Nanobody mutations against Roseburia acylphosphatase

The target, an acylphosphatase from Roseburia: MEIRQHLNVYGRVQGVGFRYRAKRMADALELTGTVRNMEDGSVELEVQGDDRLIEEYIDRLCHSSYIFVSRIERCDREPVSEQDFRILDYY

The starting nanobody, numbered sequentially rather than by an antibody scheme: QVQLVESGGALVQPGGSLRLSCAASGFIVADVTMRWYRQAPGKEREWVAGMFRLTGIPSYEDSVKGRFTISRDDARNTVYLQMNSLKPEDTAVYYCNVLGDEMYWGQGTQVTVSS

Predicted complex (target, then binder):
Amino acid sequence: MEIRQHLNVYGRVQGVGFRYRAKRMADALELTGTVRNMEDGSVELEVQGDDRLIEEYIDRLCHSSYIFVSRIERCDREPVSEQDFRILDYY
Amino acid sequence: QVQLVESGGALVQPGGSLRLSCAASGFIVADVTMRWYRQAPGKEREWVAGMFRLTGIPSYEDSVKGRFTISRDDARNTVYLQMNSLKPEDTAVYYCNVLGDEMYWGQGTQVTVSS
Repeated sequence: MEIRQHLNVYGRVQGVGFRYRAKRMADALELTGTVRNMEDGSVELEVQGDDRLIEEYIDRLCHSSYIFVSRIERCDREPVSEQDFRILDYY
Repeated sequence: QVQLVESGGALVQPGGSLRLSCAASGFIVADVTMRWYRQAPGKEREWVAGMFRLTGIPSYEDSVKGRFTISRDDARNTVYLQMNSLKPEDTAVYYCNVLGDEMYWGQGTQVTVSS
């Protein structure tokens, strides 16, 4: 089932390659969405695709010895028409 | 209410073994990815091991592969970390972790490896 989730990701997640890892893994799992750094040091992530693949995606993001995800807050969003996963700058 | 309680931490000599337990309530451990993390003094918390919910396949951080084994007992709703060939570098507080709508952590259990 295709779904979209919004995640706020906290921890040692900026300046550690998190956004590039998020894009690489999304592309590998054929997920679409966006990732951006937030001013408070967190990362905002939106991911869309098959609901089971989204759960695997999040698990893989957490399984890193260098990136430390200490807290995630997530909720559902309405799916949108999009074709890729993009790294966004602030905004 | 989700609750995770770690136990089994102790002082052990290098080369020794120890089994940690993470007793869970408020969810079924077989339905989620369960993870172990550790935090050494003066260092940041790091991922150690996980068991994927979809496949039940374990995964490990490179420095513990072949020495640590994650497992679960569905009847007791408990996840274990068997730690063998312990080294001083394994000294840390060990935490179990699960992700629902948010992340949940246990209180941690202290493992000290010292000669």

All structures and changes in binding described here are computed predictions, not measurements.

1. The first mutant is R53N/I57V, both in the binder's CDR2. R53 lies against target E55, while I57 has no lasting contact. The pair is predicted to impair binding, so the starting design remains the baseline. The mutant cannot be placed reliably on the target. Shortening an arginine beside an acid is the more obvious suspect, but this pair cannot separate the mutations.

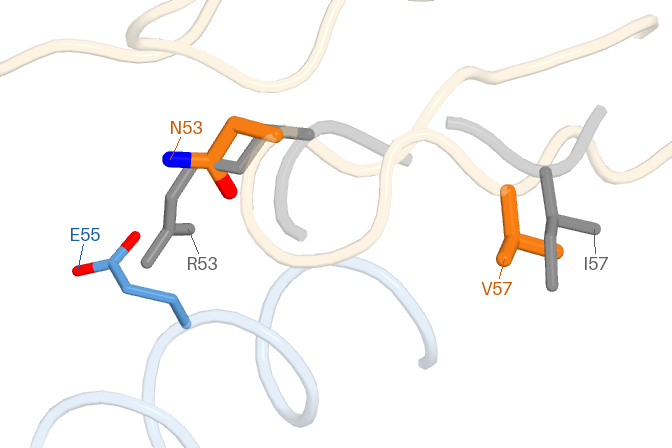
R53N/I57V near target E55, with old side chains gray, new ones orange and target residues blue. The close-ups each come from a single predicted structure, whose polar contacts are dashed; the description keeps to bonds found in a majority of the models.

2. R35F/D101T changes CDR1 and CDR3. Binder R35 forms a salt bridge with target D59, rests against target C62 and H63, and hydrogen-bonds to the latter. Binder D101 only grazes target I72, E73 and R74. The calculation disfavors the mutant and leaves its position uncertain. Phenylalanine can supply neither the charge nor the hydrogen bond, which may explain the loss, although D101T could contribute.

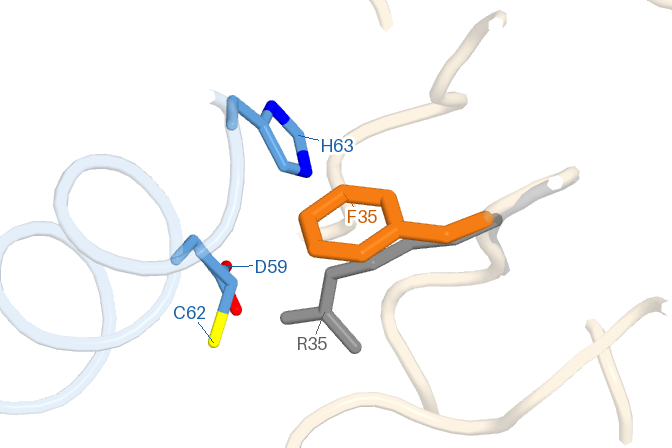
R35F with target D59, C62 and H63.

3. R53N now appears alone, replacing the arginine that lies against target E55. It is expected to reduce affinity, again without a dependable model of the complex. This mutation therefore suffices for a loss without I57V. A long, positive side chain probably suits the acidic target helix better than a short, neutral amide.

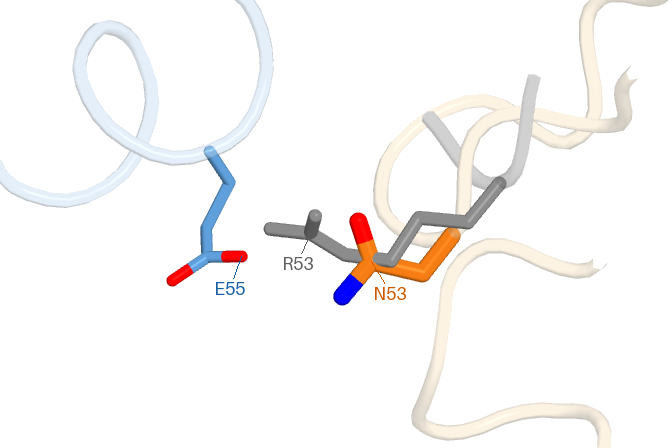
R53N beside target E55.

4. V32A/D101R trims a CDR1 residue with no persistent target contact and reverses the charge of the CDR3 aspartate that brushes target I72, E73 and R74. The mutant is predicted to improve binding and becomes the baseline. Binder A32 remains out of contact, and R101 only skims target I72 and R74, so the contacts do not explain the gain. Removing an acid near target E73 may help, but neither mutation can be credited separately.

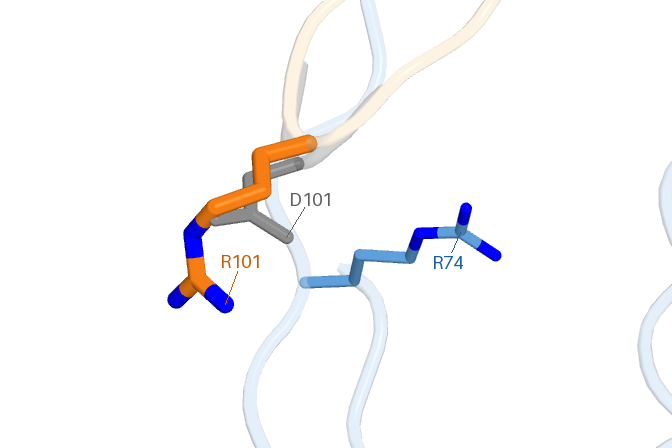
D101R beside target R74.

5. E102R/M103E alters adjacent CDR3 residues. Binder E102 makes slight contact with target I72, whereas M103 lies along the target strand at V69, S70 and R71. A large reduction in affinity is expected, and the baseline stands. No reliable binding mode emerges. Replacing a flexible, nonpolar methionine with a charged group plausibly disrupts the fit along the strand, though E102R may share the responsibility.

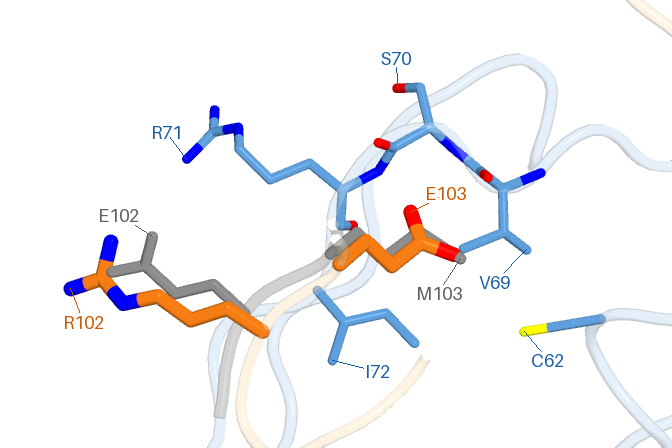
E102R/M103E with target C62, V69, S70, R71 and I72.

6. F52S/R101D removes a CDR2 ring that rests on target D59, R60 and H63, and restores the aspartate where binder R101 lightly touches target I72 and R74. This combination is disfavored by the calculation, and its placement is unresolved. It gives up nonpolar surface while undoing part of mutant 4, and either could matter.

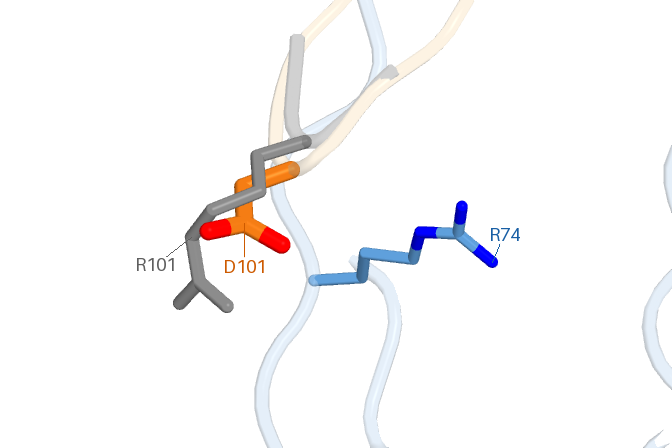
R101D beside target R74.

7. F52S alone replaces the ring against target D59, R60 and H63 while keeping binder R101. It is predicted to impair binding and is set aside. Binder S52 only brushes target E56. Binder T33 loses its hydrogen bond to target D59, and R35 loses hold of target H63. New contacts from binder E46, L99 and M103 to target S65, R74 and I72, respectively, apparently do not compensate. Serine is probably too small to cover this part of the helix.

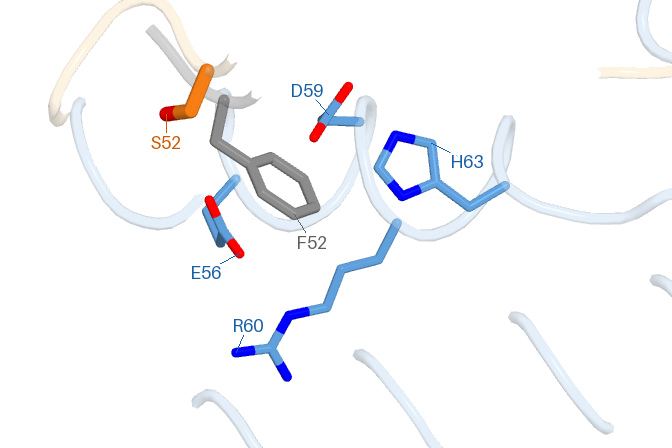
F52S with target E56, D59, R60 and H63.

8. F52L exchanges the same ring, on target D59, R60 and H63, for a branched aliphatic side chain. The mutation is expected to enhance affinity greatly and joins the baseline. Binder L52 sits against target E56 and D59, and the neighboring R53 gains a salt bridge with target E55, although it also approaches the positive target R74. Binder T33 loses contact with target D59, and R35 loses its hydrogen bond to target H63. Leucine seems to retain useful bulk while letting CDR2 settle against the helix, outweighing those losses.

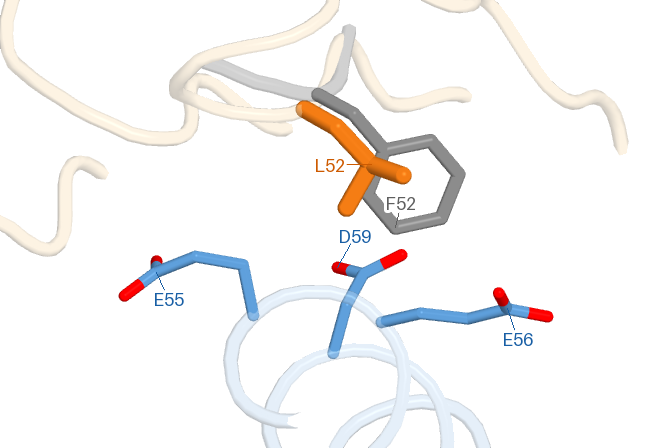
F52L with target E55, E56 and D59.

9. L52F/R53P restores the ring in place of the leucine on target E56 and D59, and replaces the arginine paired with target E55. Binding is predicted to be much impaired, so the baseline is kept. The complex has no trustworthy geometry. Reversing mutant 8 probably accounts for some of the loss, while proline removes the charge and may distort the loop.

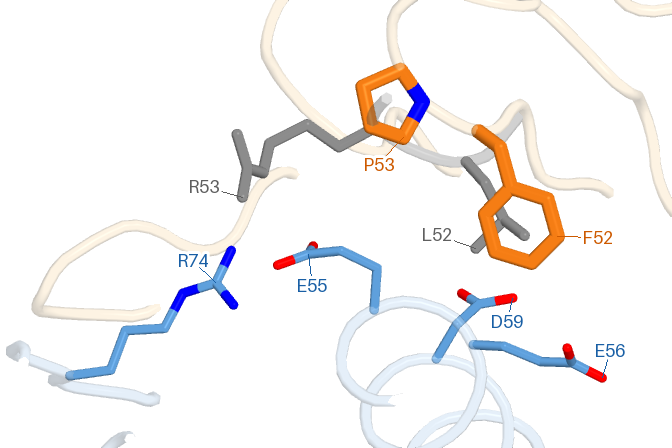
L52F/R53P with target E55, E56, D59 and R74.

10. S59I/R101Q changes CDR2 and CDR3. In the baseline, binder S59 is in marginal contact with target D59 and H63, and the backbone of R101 hydrogen-bonds to that of target R74. The calculation strongly disfavors the pair and cannot position it with certainty. Glutamine could in principle keep a backbone bond, so the old contacts offer no clear explanation. Crowding by isoleucine and the loss of positive charge are both possible.

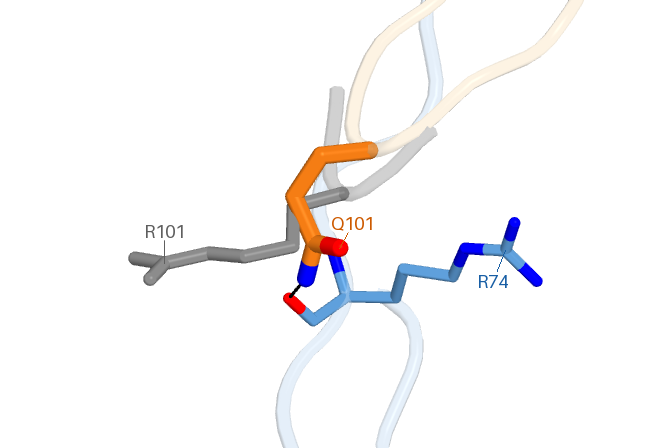
R101Q beside target R74.

11. L99W/R101W puts two tryptophans into CDR3. Binder L99 nestles against target I72 and R74, and R101 makes its backbone bond to target R74. The mutant is expected to reduce affinity sharply and is dropped. Its orientation on the target is unclear. The large rings may not fit where the loop runs close to the strand, so extra hydrophobic area need not help.

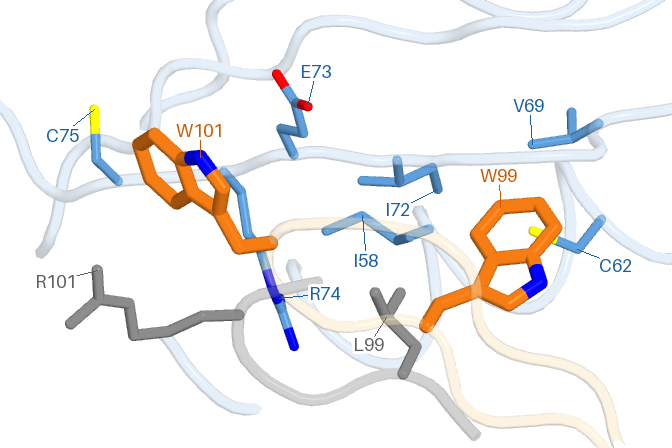
L99W/R101W with target I58, C62, V69 and I72 through C75.

12. A30S/M34L changes two CDR1 residues, neither in sustained contact with the target. The calculation favors this mutant, and both mutations enter the baseline. The new side chains also stay off the interface, but binder T33, between them, regains contact with target D59. A small adjustment in the shape or support of CDR1 is a plausible cause, with the share of each mutation unknown.

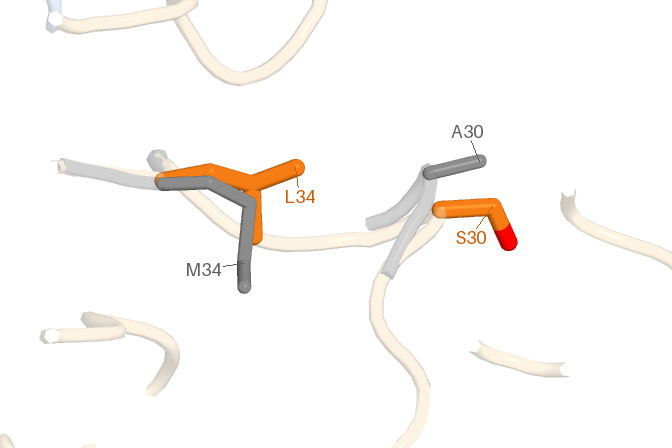
A30S/M34L, with no target residue near enough to be drawn.

13. T33V/L54F replaces the CDR1 threonine against target D59 and the CDR2 leucine that covers target D51, R52 and E55. It is predicted to impair binding severely and is not retained. No dependable arrangement is found. Valine removes a hydroxyl beside an acid, and phenylalanine adds bulk against the helix, so either might upset the fit.

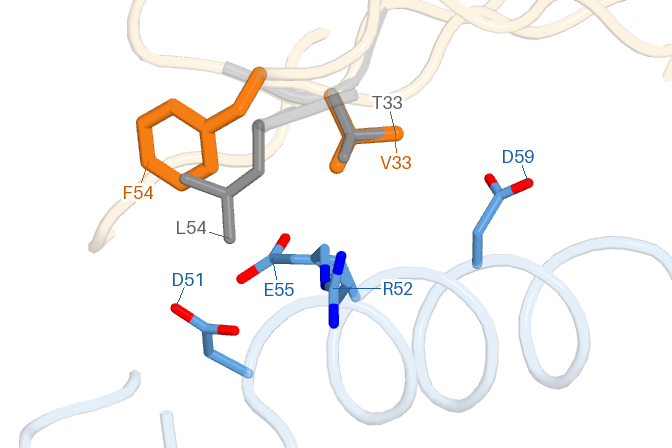
T33V/L54F with target D51, R52, E55 and D59.

14. R53T/L99Y acts on both loops near target R74. Binder R53 lies close to that residue and forms the salt bridge with target E55, while L99 contacts target I72 and R74. A steep fall in affinity is expected, leaving the baseline unchanged. The binding mode is uncertain. Threonine cannot keep the ion pair, and tyrosine may be too large for the leucine's place, as suspected for tryptophan.

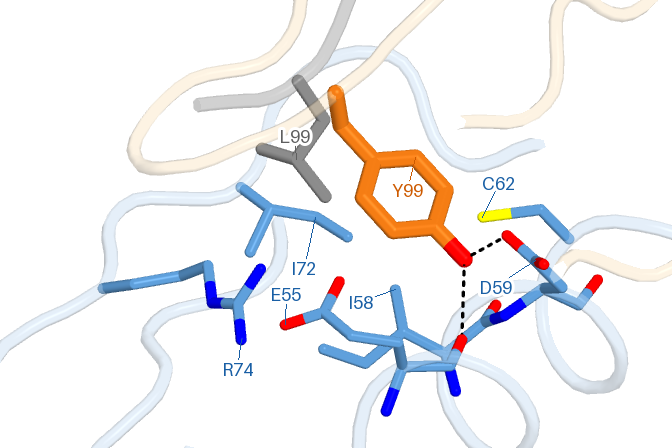
L99Y with target E55, I58, D59, C62, I72 and R74.

15. L99K/G100D introduces opposite charges into CDR3. Binder L99 rests on target I72 and R74, and the backbone of G100 hydrogen-bonds to target R74. This mutant is strongly disfavored by the calculation, which yields no reliable complex. Lysine would bring a charge against an isoleucine and an arginine. Aspartate might seem a good partner for target R74, but it could also restrict a backbone shape that glycine permits.

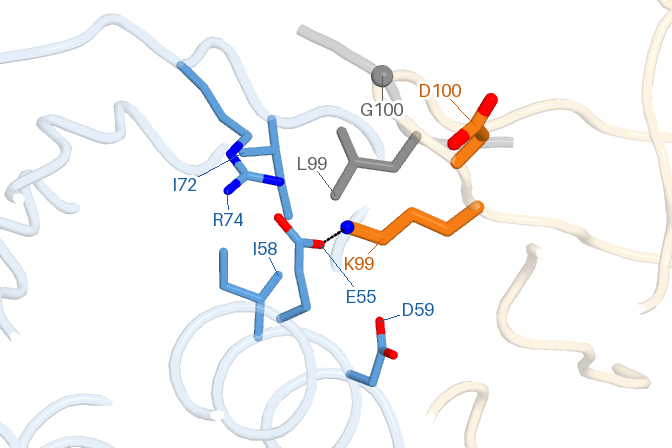
L99K/G100D with target E55, I58, D59, I72 and R74.

16. L52M/R53G replaces the CDR2 leucine on target E56 and D59 and removes the side chain paired with target E55. Binding is predicted to be greatly impaired, and the baseline holds. Binder M52 touches target E55, E56 and D59, but G53 makes no stable contact. Binder L54 and T55 lose target D51 and R52, respectively, while M103 gains target V69. Since methionine keeps the leucine's partners, the missing arginine and a looser CDR2 are the likelier causes, though this is not isolated.

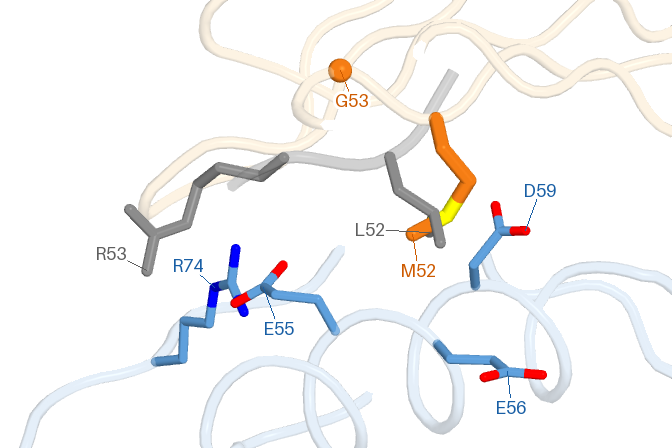
L52M/R53G with target E55, E56, D59 and R74.

17. L52Y/E102L replaces the leucine against target E56 and D59, along with a CDR3 glutamate that sits near the like-charged target E73. The pair is expected to reduce affinity substantially and is discarded. Its placement remains in doubt. Any relief of charge repulsion is apparently insufficient. Tyrosine may recreate the poorer fit of phenylalanine at binder position 52.

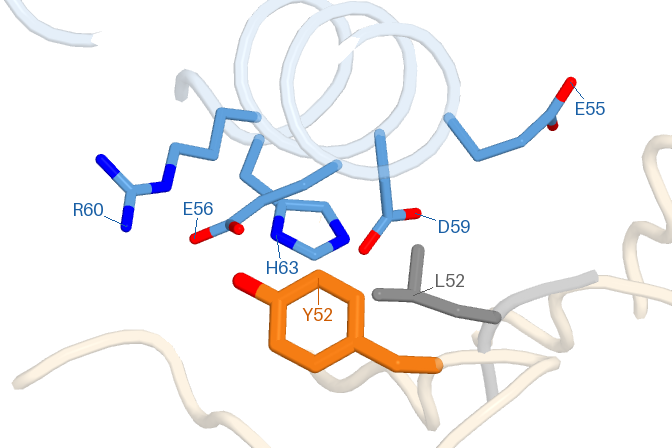
L52Y with target E55, E56, D59, R60 and H63.

18. L54F/E102R enlarges the leucine on target D51, R52 and E55, and reverses the binder charge near target E73. The calculation disfavors it by a wide margin, so neither mutation is kept. Binder F54 retains the leucine's partners, and R102 forms a salt bridge with target E73. Binder T33 gains a hydrogen bond to target E55, and L99 reaches target I58 and D59. However, binder R53 loses its salt bridge with target E55, and T55 leaves target R52. The ring may displace CDR2 at a cost the new contacts cannot repay.

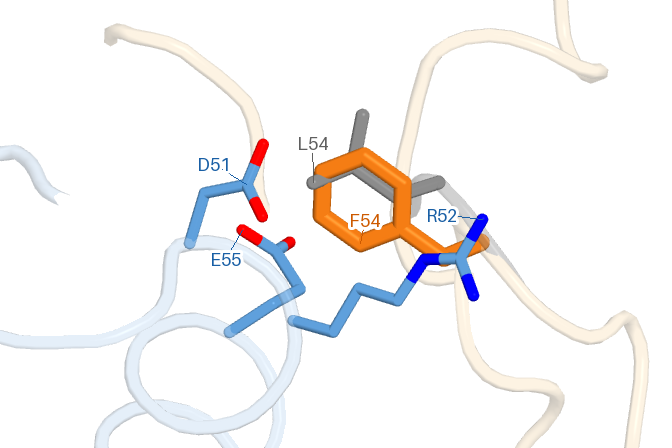
L54F with target D51, R52 and E55.

The best design is mutant 12, which carries A30S/V32A/M34L/F52L/D101R. It is predicted to bind much better than the starting nanobody, and its interface is modelled with confidence.

Its sequence: QVQLVESGGALVQPGGSLRLSCAASGFIVSDATLRWYRQAPGKEREWVAGMLRLTGIPSYEDSVKGRFTISRDDARNTVYLQMNSLKPEDTAVYYCNVLGREMYWGQGTQVTVSS

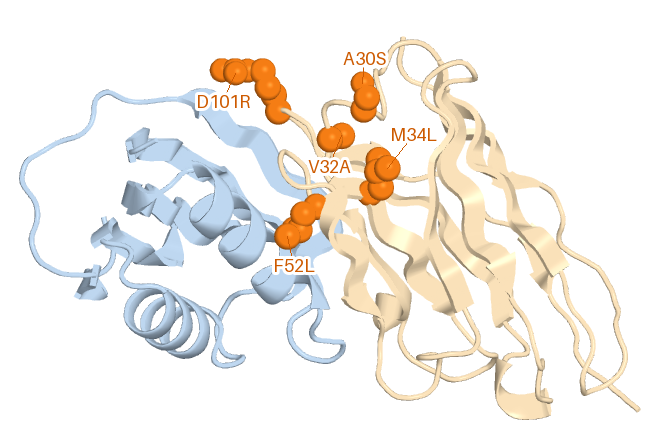
The final complex, with the target pale blue, the binder pale orange and side chains that differ from the start as orange spheres.

Along the target's acidic helix, the predictions favor long, positive side chains beside moderate nonpolar bulk. Binder R35 and R53 pair with target D59 and E55, respectively. Binder L52 covers target E56 and D59, while L54 covers target D51, R52 and E55. The clearest preferences come from single mutations: leucine over phenylalanine over serine at binder position 52, and arginine over asparagine at 53.

Along the target strand, the favored design combines aliphatic side chains with backbone hydrogen bonds. Binder L99 rests on target I72 and R74, and M103 on target S70 through I72. The backbones of binder G100 and R101 bond to target R74, and that of M103 to target I72. The framework adds contacts that no mutation tests: binder R45 and W105 against target F68, Y37 and W47 hydrogen-bonding to target C62 and H63, respectively, and E44 paired with target R12.

The predictions argue against removing binder R35 or R53, placing aromatic rings at binder positions 52, 54 or 99, and adding charges at 99, 100 or 103. Most of these warnings rest on paired mutations, so individual effects remain uncertain. Small CDR1 changes away from the interface appear in favored mutants, whereas a new salt bridge to target E73 is not enough when CDR2 loses its hold on the helix.